The surface this minibinder covers on pectate lyase is built around two exposed strand edges. Both offer backbone hydrogen bonds, with valine, isoleucine and leucine side chains alongside and polar loops nearby. The 75-residue binder began with its second strand paired to one edge and its third strand to the other.

Target sequence: MKLTTVLTTLAFAAIAAAQTSTKSSTSSTKTTTTKTTTTKTTKSSTTKSSTTKTTKTTTTVGPPPTGVTTTLPASSGYVALPTASVITGTFDGGMYRYDRKGSDGECQGQTETGEAEAVFILEAGATIKNVIIGADQAEGIHCRGPCTVINVWWEDVCEDAITIKQTGASDVSYIIGGGAFHASDKIVQHNGAGTVSISKFYANDFGKLYRSCGNCSTAYERHVIIDSIALIAGSSGVGINSV

Starting binder: MEIKIKYGNDETIFRFNDSEQDILGKGLSIVDDDDEVNFVIKKDDDGEFKVYDENDKINLEIKRKDKKLTVEISD

Computed backbone of the complex, before any changes:
Amino acid sequence: MKLTTVLTTLAFAAIAAAQTSTKSSTSSTKTTTTKTTTTKTTKSSTTKSSTTKTTKTTTTVGPPPTGVTTTLPASSGYVALPTASVITGTFDGGMYRYDRKGSDGECQGQTETGEAEAVFILEAGATIKNVIIGADQAEGIHCRGPCTVINVWWEDVCEDAITIKQTGASDVSYIIGGGAFHASDKIVQHNGAGTVSISKFYANDFGKLYRSCGNCSTAYERHVIIDSIALIAGSSGVGINSV
Amino acid sequence: MEIKIKYGNDETIFRFNDSEQDILGKGLSIVDDDDEVNFVIKKDDDGEFKVYDENDKINLEIKRKDKKLTVEISD
Repeated sequence: MKLTTVLTTLAFAAIAAAQTSTKSSTSSTKTTTTKTTTTKTTKSSTTKSSTTKTTKTTTTVGPPPTGVTTTLPASSGYVALPTASVITGTFDGGMYRYDRKGSDGECQGQTETGEAEAVFILEAGATIKNVIIGADQAEGIHCRGPCTVINVWWEDVCEDAITIKQTGASDVSYIIGGGAFHASDKIVQHNGAGTVSISKFYANDFGKLYRSCGNCSTAYERHVIIDSIALIAGSSGVGINSV
Repeated sequence: MEIKIKYGNDETIFRFNDSEQDILGKGLSIVDDDDEVNFVIKKDDDGEFKVYDENDKINLEIKRKDKKLTVEISD
């Protein structure tokens, strides 16, 4: 009796994870729809009035802390992801620009979005590095557990840039280097537990750098470490859960 | 230098090193759920970081709705 039922069930997970630095194949620099126009324009025109909470920029801002880069890096190429990419190990994006153009992950104003609309979903222990998150995406990065984010840039944040959902009280997620632009609401949304460590990070034109979730169903004890950062044209630094 | 702010279940640790300390141009604000400013971390005229409450006073302990706010500054 032959048992032919063996094996053929594992043809899926290797597809996206192997995209380490092959700048080939995904060439479509010419898109008819430079998506940055639609939703970001609405955000720009409406949000401009919110500068009432933003303090005036100082005339004499000193140099940024050592290790902070204040200029968005040049991209090495572009990838439009049709679905969120799940990262289980270390992903080096080669400084490519990634977004969700042409999918349900696009930045769409009044639509409720969540993890499924992310560009990247990081499993516990995953590392992402050297990535530009483009404008045409809603949810940026979602970390399902403790994650490490190194030299990642959000060129135009739609919703939150990164959402941290780790559940262990001793879990630590790291955001090291990189930066975010035009995050009218929040850059780092801490929905989970434990600690988020933010260092050597640049933020320009934003609402909050970090928000401890006030309406999550679980009221975790939450910690944030902010070290060696530069913040320009922001409304506030940290939102605490005051309830 | 390290400034630690505790309120309810939230802890914020702000660490300074040898870099410039003007982080928001006007300081780093800590806001509540209503976006009201509770504290601002900013540089005084002598170049020292201080923590100011909503009344522009240095306050190391504030009670709000029976919750204690703790501010610690260490070298």

All structures here were predicted, and every verdict on binding was computed from them rather than measured. Each candidate was made by mutating the current lead, the best binder so far, and compared with it.

The first candidate combined N9R, D10W and D33S. N9 had paired with the backbone of target R222, D10 had hydrogen-bonded to S212 and N241, and D33 had formed a salt bridge with R211. The trio weakened predicted binding. R9 added a bond to target A219, but W10 lost the N241 bond and S33 only grazed its neighbours. Those polar losses may have outweighed the gain.

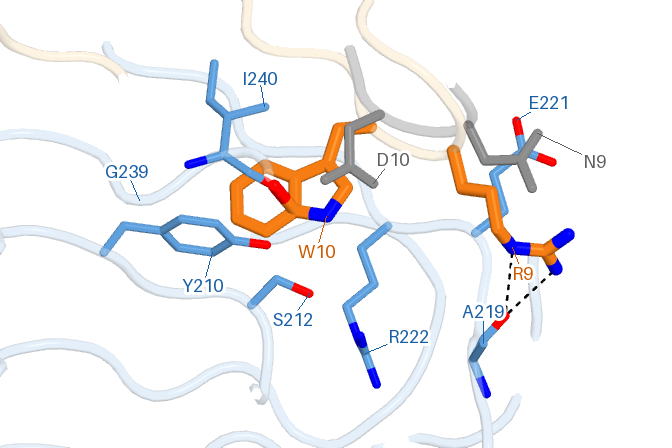
D10W and N9R beside target S212, A219, R222 and I240, with old side chains gray, new ones orange and target residues blue. Throughout, dashed lines are the polar contacts of just the one model drawn; the text counts only contacts that most of the models share.

Next came N9Q alone, at the loop position paired with target R222. The models marked it as probably a better binder, and it became the current lead. Glutamine kept the backbone bond and also rested against target E221, plausibly thanks to its extra methylene group.

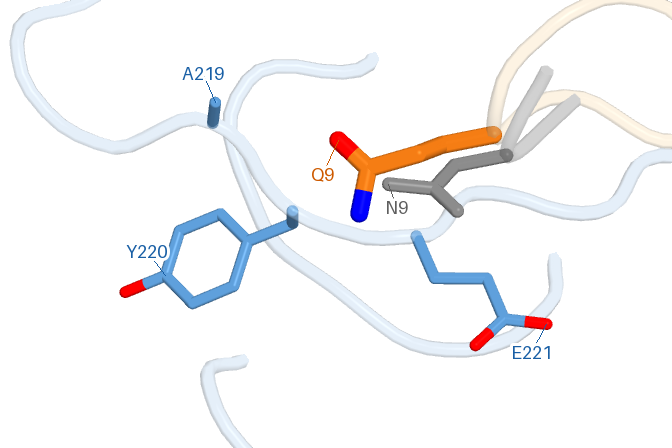
N9Q near target A219, Y220 and E221.

E11G changed a second-strand residue that paired with target R222 and V224 while touching and hydrogen-bonding to H223. It left the binder much weaker in prediction, with no reliable placement on the target. Glycine has no side chain to offer H223 and tends to destabilize strands, so either effect could be responsible.

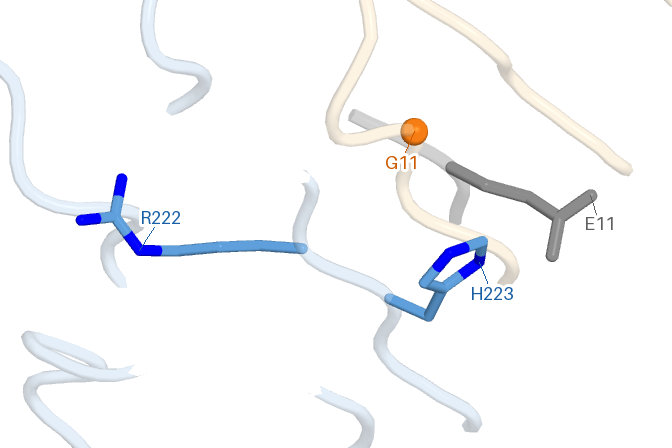
E11G beside target R222 and H223.

R15Y, D22M and I58T arrived together. R15 had lain against target I225 and D227, D22 had brushed L231, and I58 had no lasting contact. The predicted consequence for complex formation was a loss. Y15 kept arginine's partners and M22 reached target V61, P64, A230 and I232, but the binder moved and its I13 left target I225. The new loop packing may have come at the strand's expense.

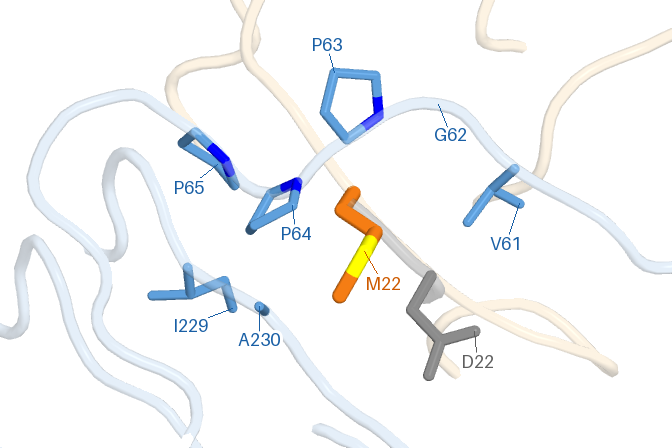
D22M near target V61, P64 and A230.

Another candidate carried Y7L, S19F and K26N. Y7 had sat against target I240 and S242, while S19 had no regular partner and K26 only skimmed G234. Adding these mutations was expected to make binding far weaker. No trustworthy complex emerged, so the loss of tyrosine's packing is only a possible explanation.

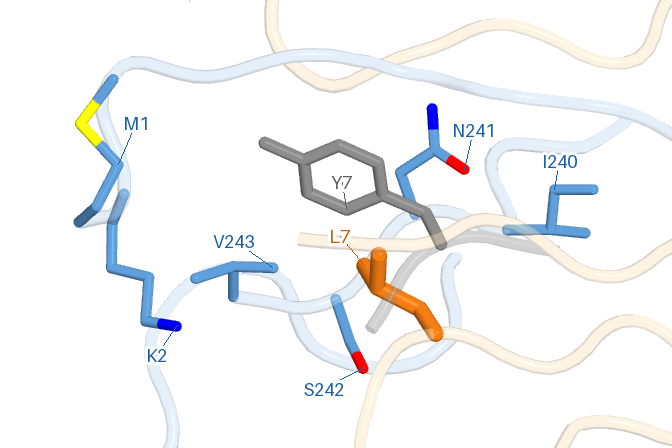
Y7L with target I240, N241, S242 and V243.

D22F put an aromatic ring at a loop position that had hardly reached target L231. It weakened modelled binding. The ring did settle on L231, and binder T12 gained target V238, but distant binder D33 lost its bond to the backbone of S242. As with methionine here, a local gain may have disturbed the fit elsewhere.

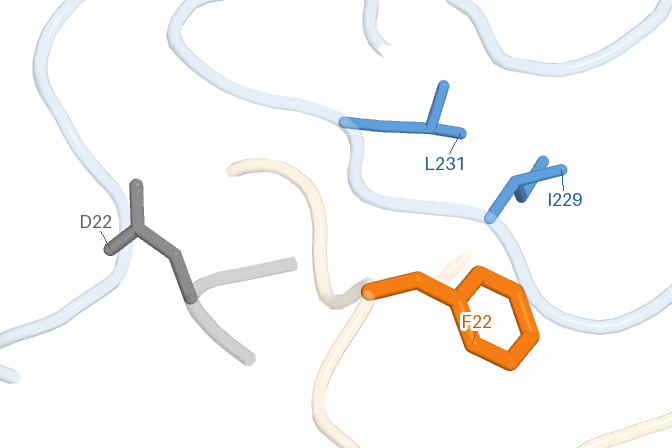
D22F beside target I229 and L231.

L24F and F39A changed a loop residue and a fourth-strand residue, neither in steady contact with the target in the current lead. The pair was predicted to give a much better binder and was carried forward. F24 lay against target L231, and binder T12 picked up V238. Covering an exposed leucine with a larger hydrophobic group could explain the gain, though removing the ring at 39 may also have changed how the binder settled.

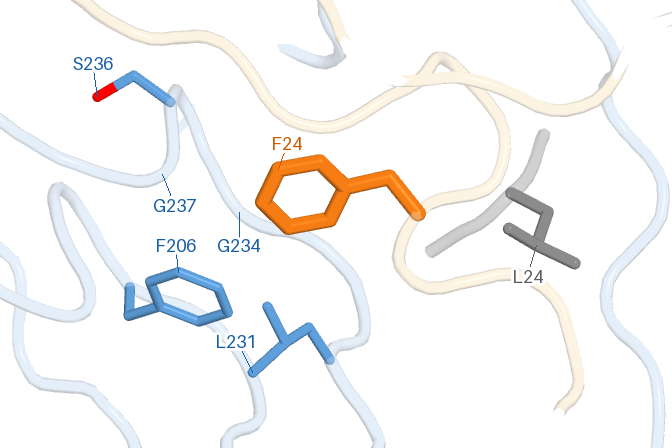
L24F near target F206, L231 and G237.

I23P was then paired with A39F, which restored that ring. I23 had touched target I229 and paired with the backbone of L231, while A39 had no steady partner. The mutations left a far weaker predicted binder, without a dependable pose. Proline cannot donate a backbone hydrogen bond, and F39 might crowd the fold, but this candidate could not separate the two.

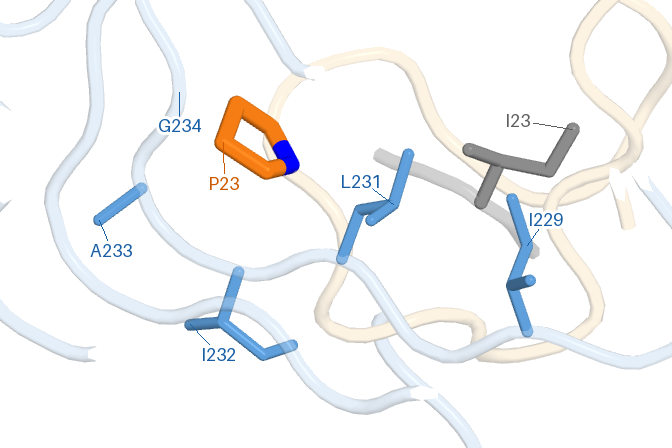
I23P beside target I229, L231 and I232.

D10L, R15N and E20K followed. D10 had bonded to target S212 and N241, R15 had leaned on I225 and D227, and E20 had no consistent contact. For complex formation, the computed result was a large loss. L10 traded its hydrogen bonds for packing against target Y210, S212, R222 and I240, N15 let go of I225, and K20 met target P63. Binder Y7, Q9 and T12 also lost contacts, suggesting that the new packing fitted poorly with the surrounding interface.

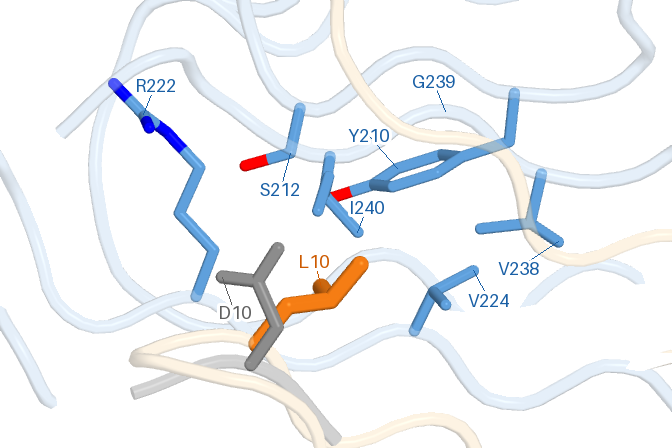
D10L among target Y210, S212, R222 and I240.

E11W and D22H replaced the glutamate that held target H223 and a loop aspartate that now grazed target T60. Adding them was predicted to make binding much weaker. H22 bonded to the backbones of target P63 and L231, but W11 lay against E221, giving up H223 and the pairing with V224. Binder Q9 and I23 lost backbone bonds too, so frayed pairing is a likely cause.

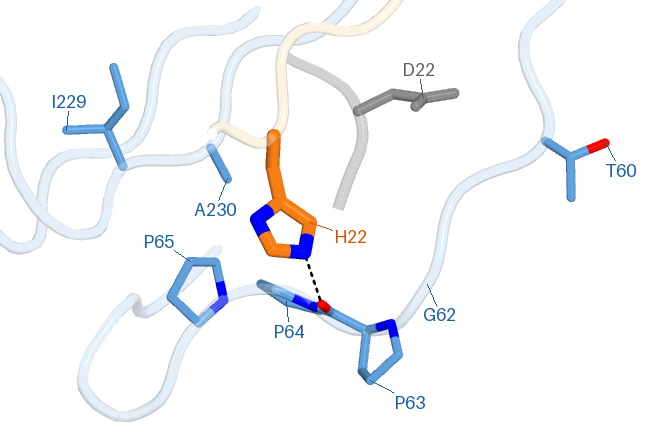
D22H near target T60, P63 and P65.

L28D put a charge on the third strand, where leucine had covered target G237. This sharply weakened predicted binding. Aspartate scarcely reached G237, and binder F14 lost contact with V238. A carboxylate is costly to strip of water, and this largely nonpolar patch probably offered little in return.

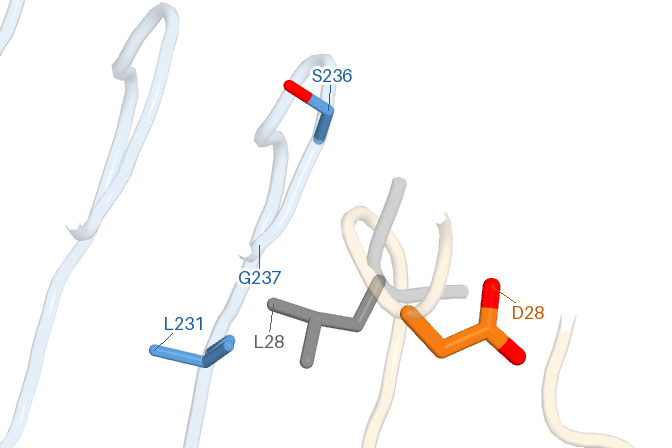
L28D beside target L231, S236 and G237.

Y7H and D10Q altered the tyrosine lying on target I240 and S242 and the aspartate bonded to S212 and N241. By the computed ranking, this was probably a far worse binder. H7 retained only I240, while Q10 kept the S212 bond and touched R222 and I240 but lost N241. Both changes seem to have loosened the hold on the target's N241 and S242 loop.

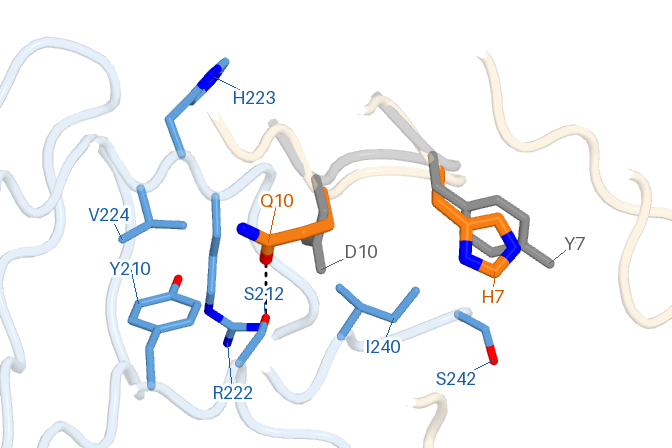
D10Q and Y7H near target S212, R222, I240 and S242.

The next candidate combined I23P, L28F and D53Q. I23 had contacted target I229 and L231, L28 had covered G237, and D53 had no stable contact. The set left the binder much stronger in prediction, making it the current lead. P23 gave up the backbone bond to L231, but F28 spread across target L231, G237 and V238, while binder D10 gained I240 and D33 gained G214. The broader ring is the likeliest contributor, although it was never tested alone. Proline at 23 was evidently tolerable in this setting.

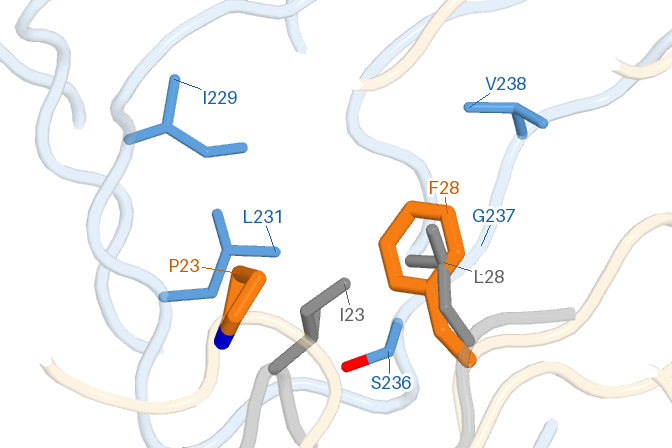
L28F and I23P beside target I229, L231, G237 and V238.

Y7I and F28I swapped two rings for branched side chains. Y7 had covered target I240, N241 and S242, and F28 had spanned L231, G237 and V238. The modelled effect on complex formation was a large loss. I7 kept only S242, I28 kept only V238, and binder Q9 and D10 lost hydrogen bonds. Isoleucine is hydrophobic too, so reach and shape probably mattered at one or both sites.

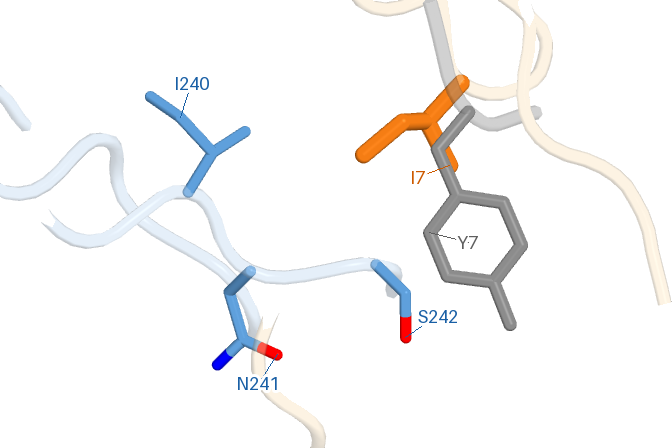
Y7I next to target I240, N241 and S242.

Y7H returned alongside E36W, changing the tyrosine on target I240 through S242 and a loop glutamate with no steady partner. Together they were expected to make binding far weaker. The complex could not be placed with confidence, leaving no contacts to explain the result, though it matched the other candidates that replaced Y7.

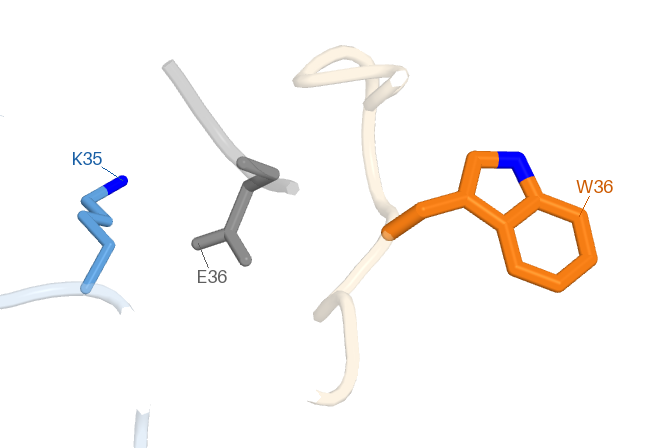
E36W with target K35.

D10Q, I13M and E54N came next. D10 had engaged target S212, I240 and N241, I13 had paired with V224 and I226 while touching I225, and E54 had no regular contact. The combination weakened predicted binding. Q10 bonded to target C213 and R222, and N54 brushed target T52. More tellingly, M13 paired with R222 and V224, previously the partners of binder E11. The strand appeared to have slipped by two residues, costing E11 its bond to H223.

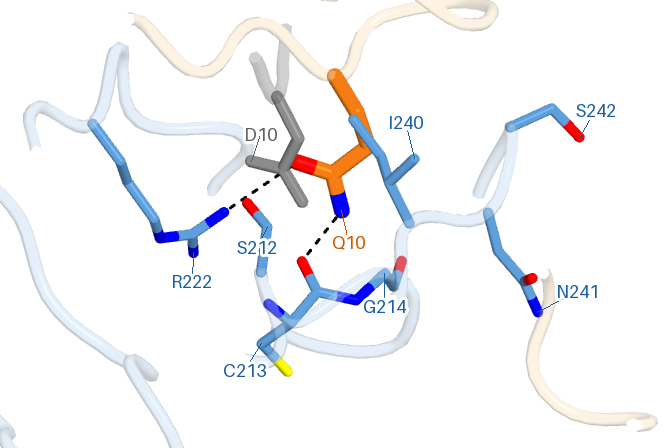
D10Q among target C213, G214, R222 and I240.

P23E, S29N and K50R changed a proline that skimmed target I229 and L231, a serine paired with V238, and a lysine without a lasting contact. They left the binder far weaker by prediction. E23 reached target I232 and A233, and N29 added S235 and S236 while keeping its pairing. Binder D33 lost G214, but the contacts do not explain so large a drop.

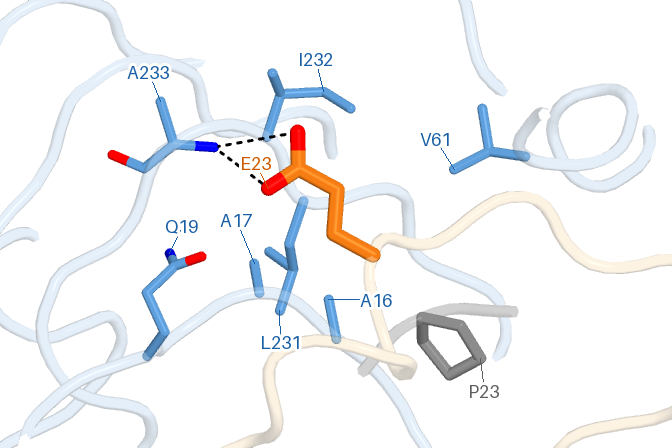
P23E near target L231, I232 and A233.

I13V was tried with D45P and D56E. I13 had lain on target I225 between its backbone partners V224 and I226, and neither loop aspartate had held the target. Adding the three was predicted to make binding much weaker. V13 paired with target R222 and V224, the same slip seen with methionine, while binder Y7 lost I240 and Q9 lost E221 and R222. Isoleucine may help set the strand's alignment, though the loop mutations could also have contributed.

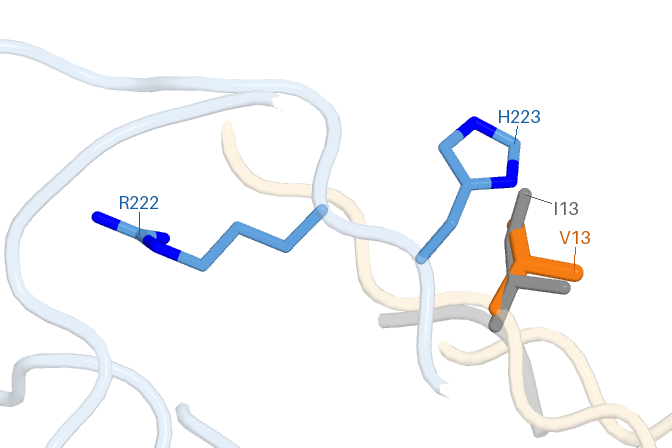
I13V beside target R222 and H223.

The best design overall carried N9Q, I23P, L24F, L28F, F39A and D53Q. Its predicted binding ranked far above that of the starting binder, and its interface was modelled with confidence.

Final binder: MEIKIKYGQDETIFRFNDSEQDPFGKGFSIVDDDDEVNAVIKKDDDGEFKVYQENDKINLEIKRKDKKLTVEISD

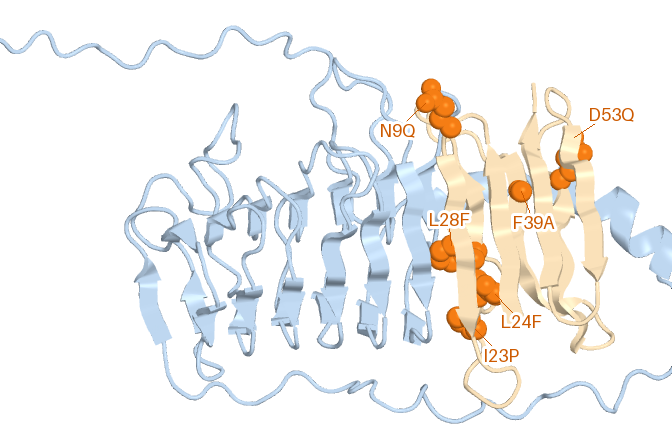
The whole final complex, with the target pale blue, the binder pale orange and side chains that differ from the start as orange spheres.

The predictions favor a binder that pairs with both of the target's strand edges and keeps them aligned. Binder Q9, E11, I13 and R15 followed the target backbone from R222 to S228, while S29 and V31 paired with V238 and I240. Along the first edge, the preferred side chains were glutamine at 9 to reach target E221, a short polar aspartate at 10 for S212 and N241, glutamate at 11 for H223, and isoleucine at 13 over I225.

Near the second edge, the models favor broad aromatic side chains: tyrosine at 7 over target I240 through S242, and phenylalanine at 28 across L231, G237 and V238. The best design also kept aspartates at 33 and 35 opposite target R211 and K208. Phenylalanine at 24 and alanine at 39 were favored as a pair, although neither was among the final interface contacts. Many of these preferences, including those at 7, 10 and 13, rest on mutations made in groups.

The clearest things to avoid are glycine at 11 and a negative charge at 28. The predictions also argue against extra loop contacts, such as those from hydrophobic residues at 22, when the binder gives up established strand packing or hydrogen bonds to make them.